# Designing a minibinder against a Dysosmobacter DUF6514 family protein

The target is a DUF6514 family protein from Dysosmobacter, or possibly one domain of it.

Target sequence: MEKSLAGIAWCKGNPVHYYLLTEELENELKLYGVSVSYLGETAQTRGLTLSYQGAMRLLDLLRRGTVTPVTACDVVMDWLLDQD

Starting binder sequence: SLKKEIERLKREIESLADQVPSPTVADKFRKKVVRELKEADSLELQIIVLKVIIGHIKMELKRANQ

A model of the two together, with the target as the first chain:
């Protein structure tokens, strides 16, 4: 599994880091997830989507909202359920 | 066989969806299964998609039941 920095936001003067998680599957497919780190806390969700663009849009949503680890799961779930 | 595994995963999804407190949210997951299976071109991809959706329902159950 690879982890790459996708964005930074600032919360109360401290950085929030947003990472793209990439897992390689068979048949050249990749599963994408997200990770949010702030002040030594990390919240991550592996294997969310096969869509690179979807994962990057989610990461941008997280960055623009300055989402921290405490609320990350709720934002990710809202995003998943709104993708009808 | 791949078809037996797909049926097992579908049954697991129904069991998990029955535990989701919100009927609206449970229905969204059931519709997601139907839509994503139609788009999957192979039995192998169907298995991957179903496992991903199981993960999503488990995430929902964790937050909804806490």
């Amino acid at each position: 599994m690879e982890k790459s920095l996708a964005g930074i936001a600032w919360c109360k003067g401290n950085p929030v880091h947003y990472y793209l998680l990439t897992e390689e599957l068979e048949n050249e497919l990749k599963l994408y997830g997200v990770s949010v780190s702030y002040l030594g806390e990390t919240a991550q969700t592996r294997g969310l989507t096969l869509s690179y663009q979807g994962a990057m849009r989610l990461l941008d949503l997280l960055r623009r909202g300055t989402v921290t680890p405490v609320t990350a799961c709720d934002v990710v779930m809202d995003w998943l359920l709104d993708q009808d | 066989s791949l078809k037996k595994e797909i049926e097992r995963l579908k049954r697991e999804i129904e069991s998990l969806a029955d535990q989701v407190p919100s009927p609206t949210v449970a229905d969204k997951f059931r519709k997601k299964v139907v839509r994503e299976l139609k788009e999957a071109d192979s039995l192998e991809l169907q298995i991957i998609v179903l496992k991903v959706i199981i993960g999503h329902i488990k995430m929902e159950l964790k937050r909804a039941n806490q």

All structures and binding outcomes described here are computational predictions, and none comes from an experiment.

## 1. His56Tyr

Here's my read on His56Tyr: a large predicted loss in affinity against the starting design, which remains the current lead. His56, on the binder's third helix, hydrogen-bonds to the backbone of target Leu48 and rests against target Leu80. With tyrosine, the binder has no reliable placement on the target. The longer side chain may be too bulky for this site, though there are no trustworthy new contacts to confirm that.

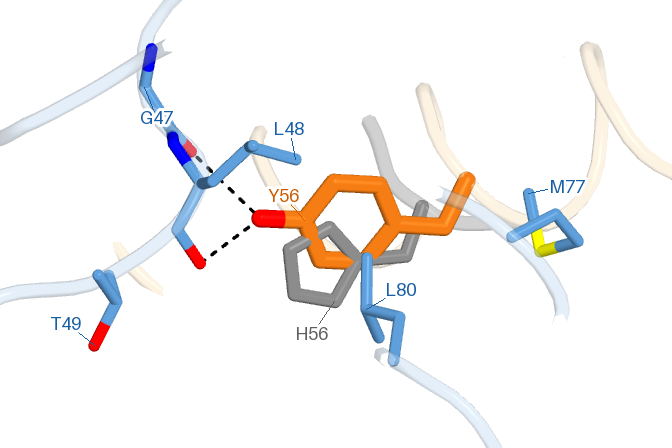
His56Tyr, with the old side chain in gray, the new one in orange, and target Gly47, Leu48, Thr49, Met77 and Leu80 in blue. Only one of the repeated predictions is pictured each time, with dashes for its possible hydrogen bonds; some don't hold up in repeat predictions, and the text doesn't count them.

## 2. Glu60Gln

With Glu60Gln, predicted binding weakens. Glu60, on the binder's third helix, only grazes target Met77 and Leu81. Glutamine removes the negative charge, packs against both residues and hydrogen-bonds to the Met77 backbone. These contacts look helpful and do not explain the loss, so a fuller interface need not mean a better design. The current lead keeps Glu60.

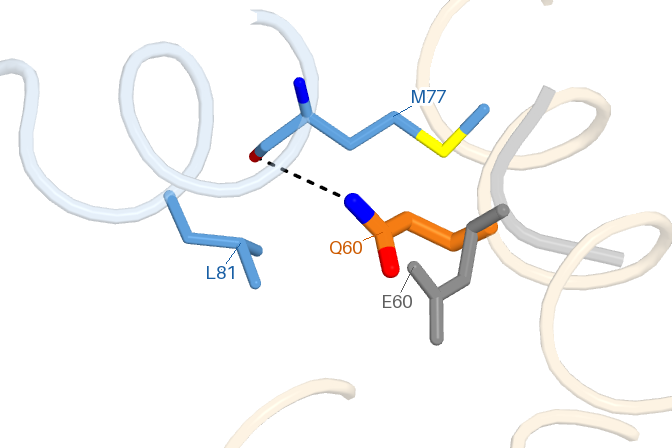
Glu60Gln beside target Met77 and Leu81.

## 3. Phe29Trp

Phe29Trp is a large predicted regression from the current lead. Phe29, on the binder's second helix, lays its ring against target Leu81, and with tryptophan no convincing complex emerges. Both side chains are aromatic, so the site may depend on the particular size and shape of the phenyl ring.

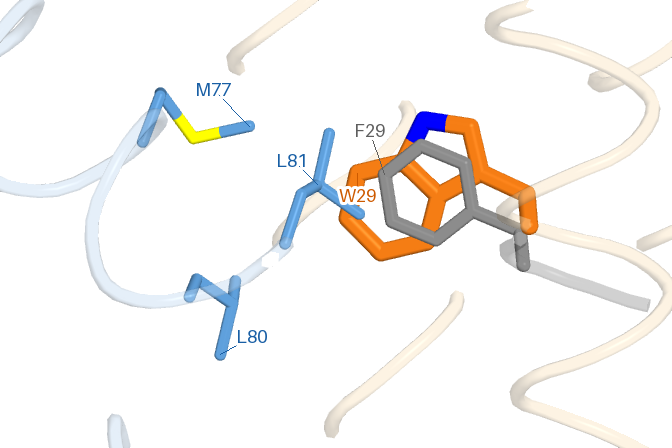
Phe29Trp with target Met77, Leu80 and Leu81.

## 4. His56Ile

In this model, His56Ile appears to leave the binder no better or worse at binding the target. Isoleucine cannot make the side-chain hydrogen bond to target Leu48, but it keeps the contact with target Leu80 and adds target Met77. Elsewhere, target Leu81 loses its packing with binder Val25 and its backbone hydrogen bond with binder Lys28. The added hydrophobic contact may offset these losses. The replacement is not carried forward.

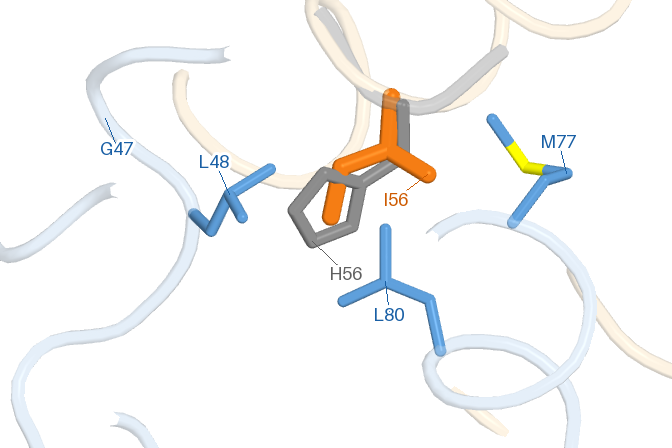
His56Ile near target Gly47, Leu48, Met77 and Leu80.

## 5. His56Phe

After His56Phe, the predicted affinity for the target is much lower. Histidine links target Leu48 and Leu80, whereas this mutant has no dependable bound arrangement. Phenylalanine fares like tyrosine without carrying its hydroxyl, which suggests that their shared six-membered ring fits poorly here.

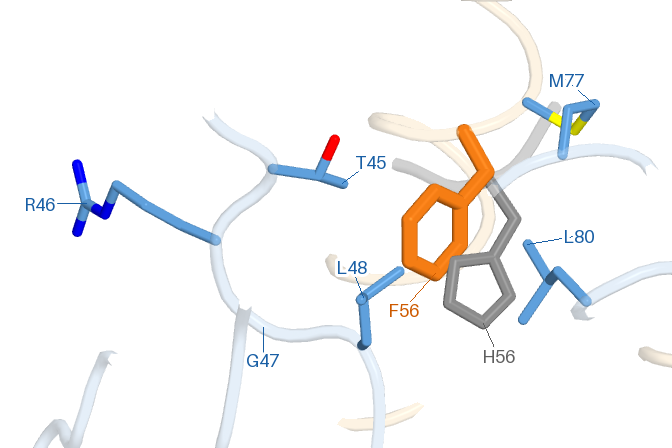
His56Phe among target Thr45, Arg46, Gly47, Leu48, Met77 and Leu80.

## 6. Val33Ala

Relative to the current lead, Val33Ala is predicted to bind about the same. Neither valine nor alanine makes a lasting target contact from this spot on the binder's second helix, which probably explains why trimming the side chain matters so little. Val33 stays.

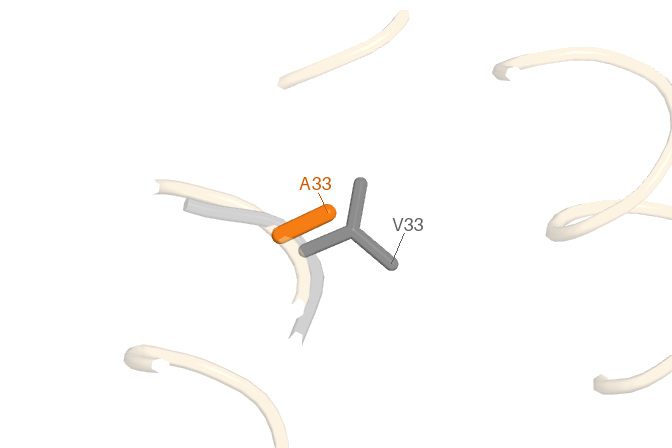
Val33Ala, with no target residue close enough to be drawn.

## 7. His56Val

My read on His56Val is a large loss in predicted affinity. Histidine's contacts with target Leu48 and Leu80 give way to a complex that cannot be modelled with confidence. Excess bulk is an unlikely cause, since the larger isoleucine is tolerated. Valine may give up the hydrogen bond while being too short to supply isoleucine's compensating packing.

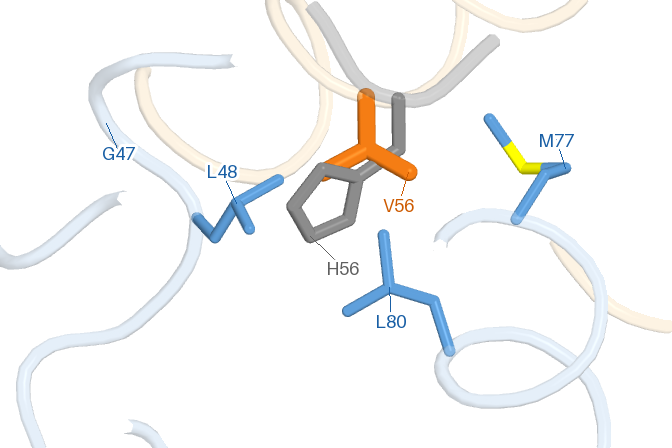
His56Val with target Gly47, Leu48, Met77 and Leu80.

## 8. Met59Gln

With Met59Gln, modelled binding weakens sharply. Met59, on the binder's third helix, lies against target Thr45 and Met77, while the glutamine mutant finds no well-defined position on the target. Glutamine has a similar length, but it may put a polar amide where the target prefers a nonpolar stretch of side chain.

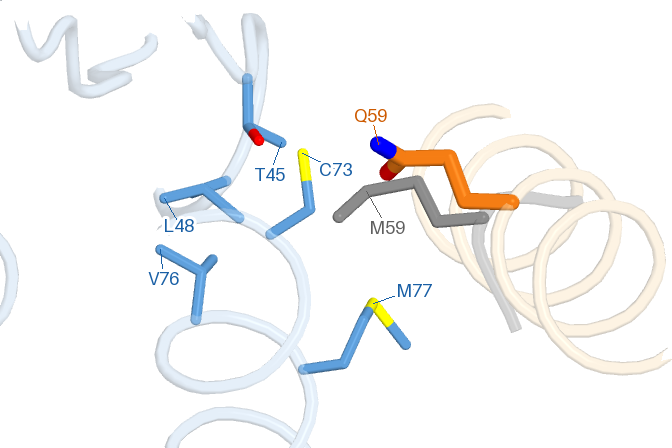
Met59Gln near target Thr45, Leu48, Cys73, Val76 and Met77.

## 9. Val49Trp

Val49Trp brings no real predicted change from the current lead. Val49, on the binder's third helix, just brushes target Leu50, and tryptophan packs properly against it. The extra hydrophobic contact earns no clear benefit, perhaps because this position contributes little to the interface. The starting design is still the current lead.

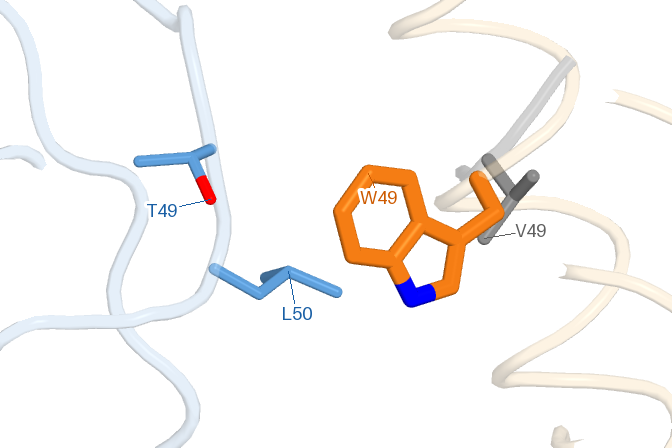
Val49Trp beside target Thr49 and Leu50.

## 10. His56Asn

In this model, His56Asn appears to make the binder better at binding the target, and this mutant becomes the current lead. Like histidine, asparagine hydrogen-bonds to the backbone of Leu48, in a target loop, and packs against Leu80, in a target helix. Elsewhere, binder Arg63 gains contact with target Cys73, while binder Ile48 loses contact with target Leu25.

Because position 56 keeps the same partners, its contacts alone do not explain the gain. One reasonable inference is that a compact amide makes the backbone hydrogen bond while fitting the space more comfortably than a ring.

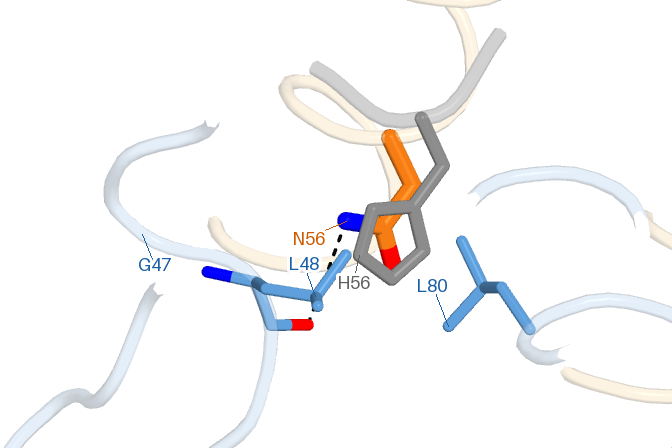
His56Asn with target Gly47, Leu48 and Leu80.

## 11. Gln46Glu

After Gln46Glu, the computed affinity is about the same as that of the current lead, which now carries Asn56. This position on the binder's third helix has no persistent target contact with either side chain, so the added negative charge probably has little to act on. Gln46 is retained.

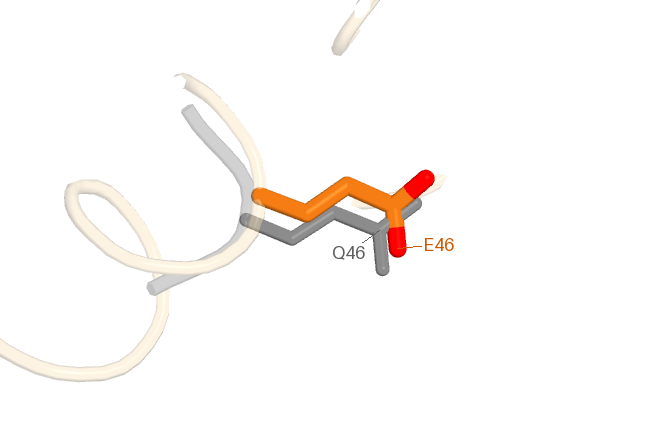
Gln46Glu, with no target residue near enough to appear.

## 12. Phe29Leu

Relative to the current lead, Phe29Leu is expected to bind far worse. Without the ring that meets target Leu81, the binder's placement becomes uncertain. Leucine is often a conservative substitute for phenylalanine, but it is smaller and lacks a flat face. Hydrophobic character alone appears insufficient here.

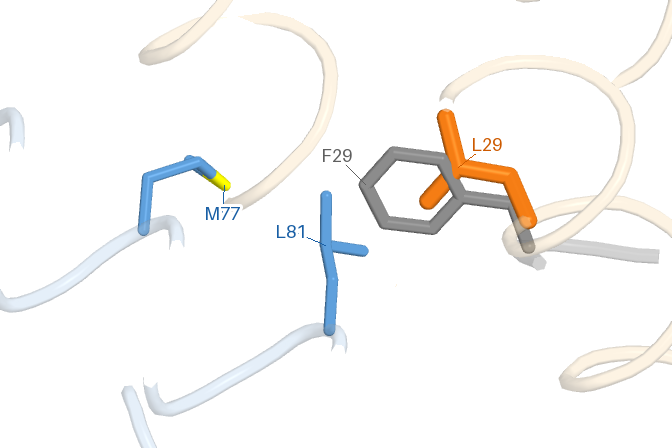
Phe29Leu beside target Met77 and Leu81.

## 13. Val52Tyr

Here's my read on Val52Tyr: a predicted loss in affinity. Val52, on the binder's third helix, touches Leu31 in a target strand. Tyrosine keeps that contact and also reaches the target loop at Leu48, Thr49 and Leu50. Meanwhile, the hydrogen bond from binder Asn56 moves from the backbone of target Leu48 to that of Gly47.

Binder positions 52 and 56 are about one helical turn apart, so the large ring may gain its contacts by disturbing its neighbor's geometry. The current lead keeps Val52.

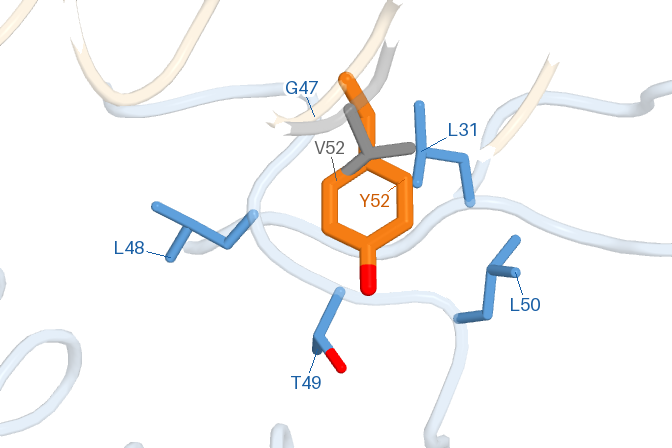
Val52Tyr among target Leu31, Gly47, Leu48, Thr49 and Leu50.

## 14. Phe29Gln

With Phe29Gln, predicted binding weakens greatly. A flexible, polar side chain replaces the ring lying against target Leu81, and no credible bound structure results. A leucine side chain offers an amide no hydrogen-bonding partner, so glutamine probably mismatches this site in both chemistry and shape.

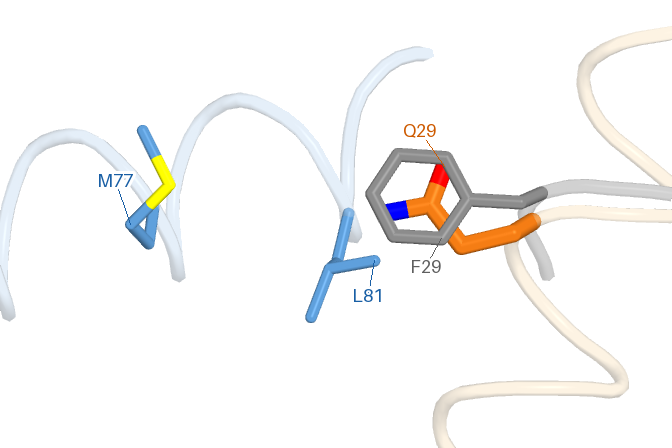
Phe29Gln near target Met77 and Leu81.

## 15. Phe29Ile

Phe29Ile registers as a large computed regression from the current lead. Isoleucine could in principle take over the hydrophobic contact with target Leu81, yet this mutant cannot be placed reliably. Together with tryptophan, leucine and glutamine, it points to a need for a flat ring of phenylalanine's size. That ring might also support the binder's own fold, a possibility these results cannot separate from its interface role.

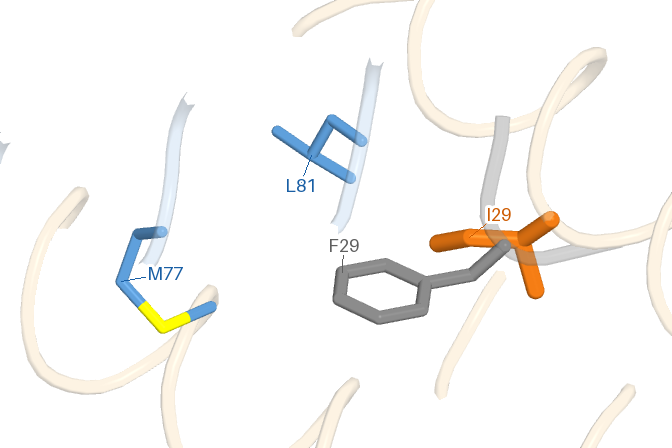
Phe29Ile with target Met77 and Leu81.

## 16. Met59Lys

In this model, Met59Lys appears to improve binding, and it joins Asn56 in the current lead. Just before the replacement, binder Met59 packs only against target Thr45. Lysine lies against both Thr45 and Met77 of the target and hydrogen-bonds to the backbone of target Arg46. Binder Lys32 also gains contact with target Leu80, and binder Arg63 forms a salt bridge with target Asp78, a pairing also seen in the starting design.

Lysine's hydrocarbon stem can pack much as methionine does, while its terminal amine can donate a hydrogen bond to a backbone carbonyl. Glutamine's shorter nonpolar stem may be why it cannot do the same job.

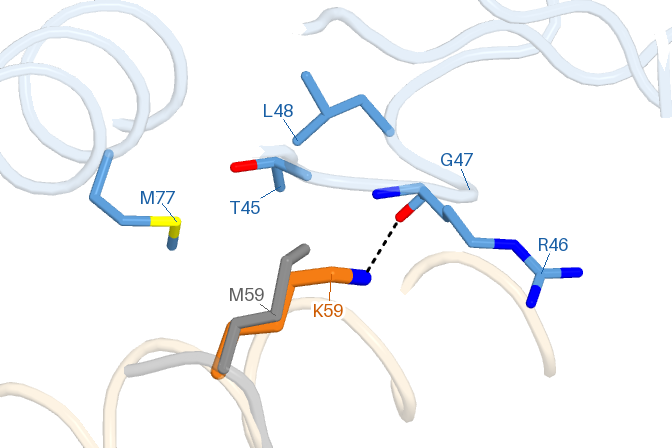
Met59Lys among target Thr45, Arg46, Gly47, Leu48 and Met77.

## 17. Lys32Ile

After Lys32Ile, the predicted affinity is essentially unchanged. Lys32, on the binder's second helix, rests against target Leu80, whereas the shorter isoleucine only skims Leu80 and Leu81. The salt bridge between binder Arg63 and target Asp78 also disappears. Neither lost interaction therefore seems decisive, and the replacement is not adopted.

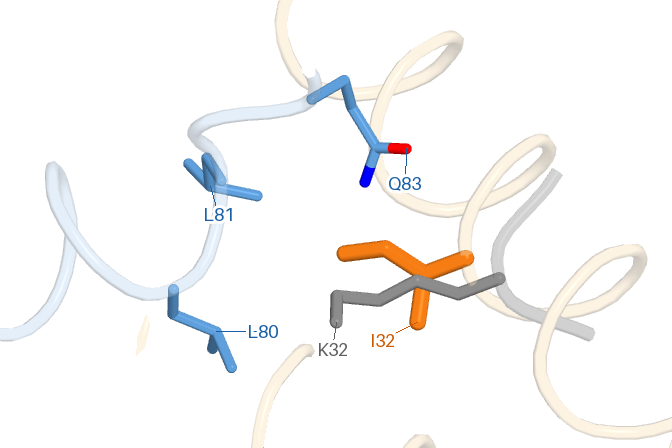
Lys32Ile beside target Leu80, Leu81 and Gln83.

## The resulting design

The best design overall carries His56Asn and Met59Lys. It is predicted to bind far better than the starting design, and its interface is modelled with confidence.

Final binder sequence: SLKKEIERLKREIESLADQVPSPTVADKFRKKVVRELKEADSLELQIIVLKVIIGNIKKELKRANQ

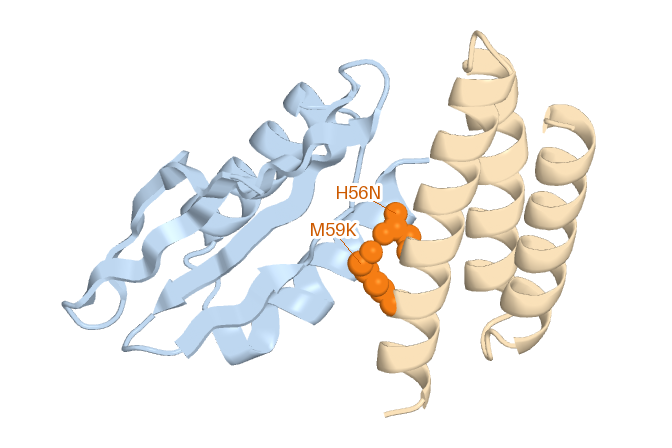
The whole final complex, with the target in pale blue, the binder in pale orange, and the side chains from His56Asn and Met59Lys as orange spheres.

## What this target wants from a binder

The predictions favor a binder that covers Met77, Leu80 and Leu81 on the target helix while hydrogen-bonding to the backbone of the nearby target loop. From the binder's second helix, Val25, Lys28 and Phe29 gather around target Leu81, and Lys32 meets target Leu80. Position 29 is best left as phenylalanine, since the larger aromatic, aliphatic and polar alternatives tried all fare far worse.

On the binder's third helix, the predictions favor side chains that combine packing with a backbone hydrogen bond: compact Asn56 for target Leu48, and long Lys59 for target Arg46. Binder Ile48 and Val52 add aliphatic contacts with target Leu50 and Leu31, respectively. Positive charges complement the target's acidic residues, with binder Arg63 pairing with Asp74 and Asp78, and binder Lys28 with Asp82, although no mutant tests these positions directly.

The predictions argue against phenylalanine, tyrosine or valine at binder position 56, glutamine at 59 or 60, and tyrosine at 52. The replacements tried at 32, 33, 46 and 49 make little difference. Added contact alone is a poor guide here, and the favored replacements preserve the packing at their own position while keeping or adding a hydrogen bond to the target loop.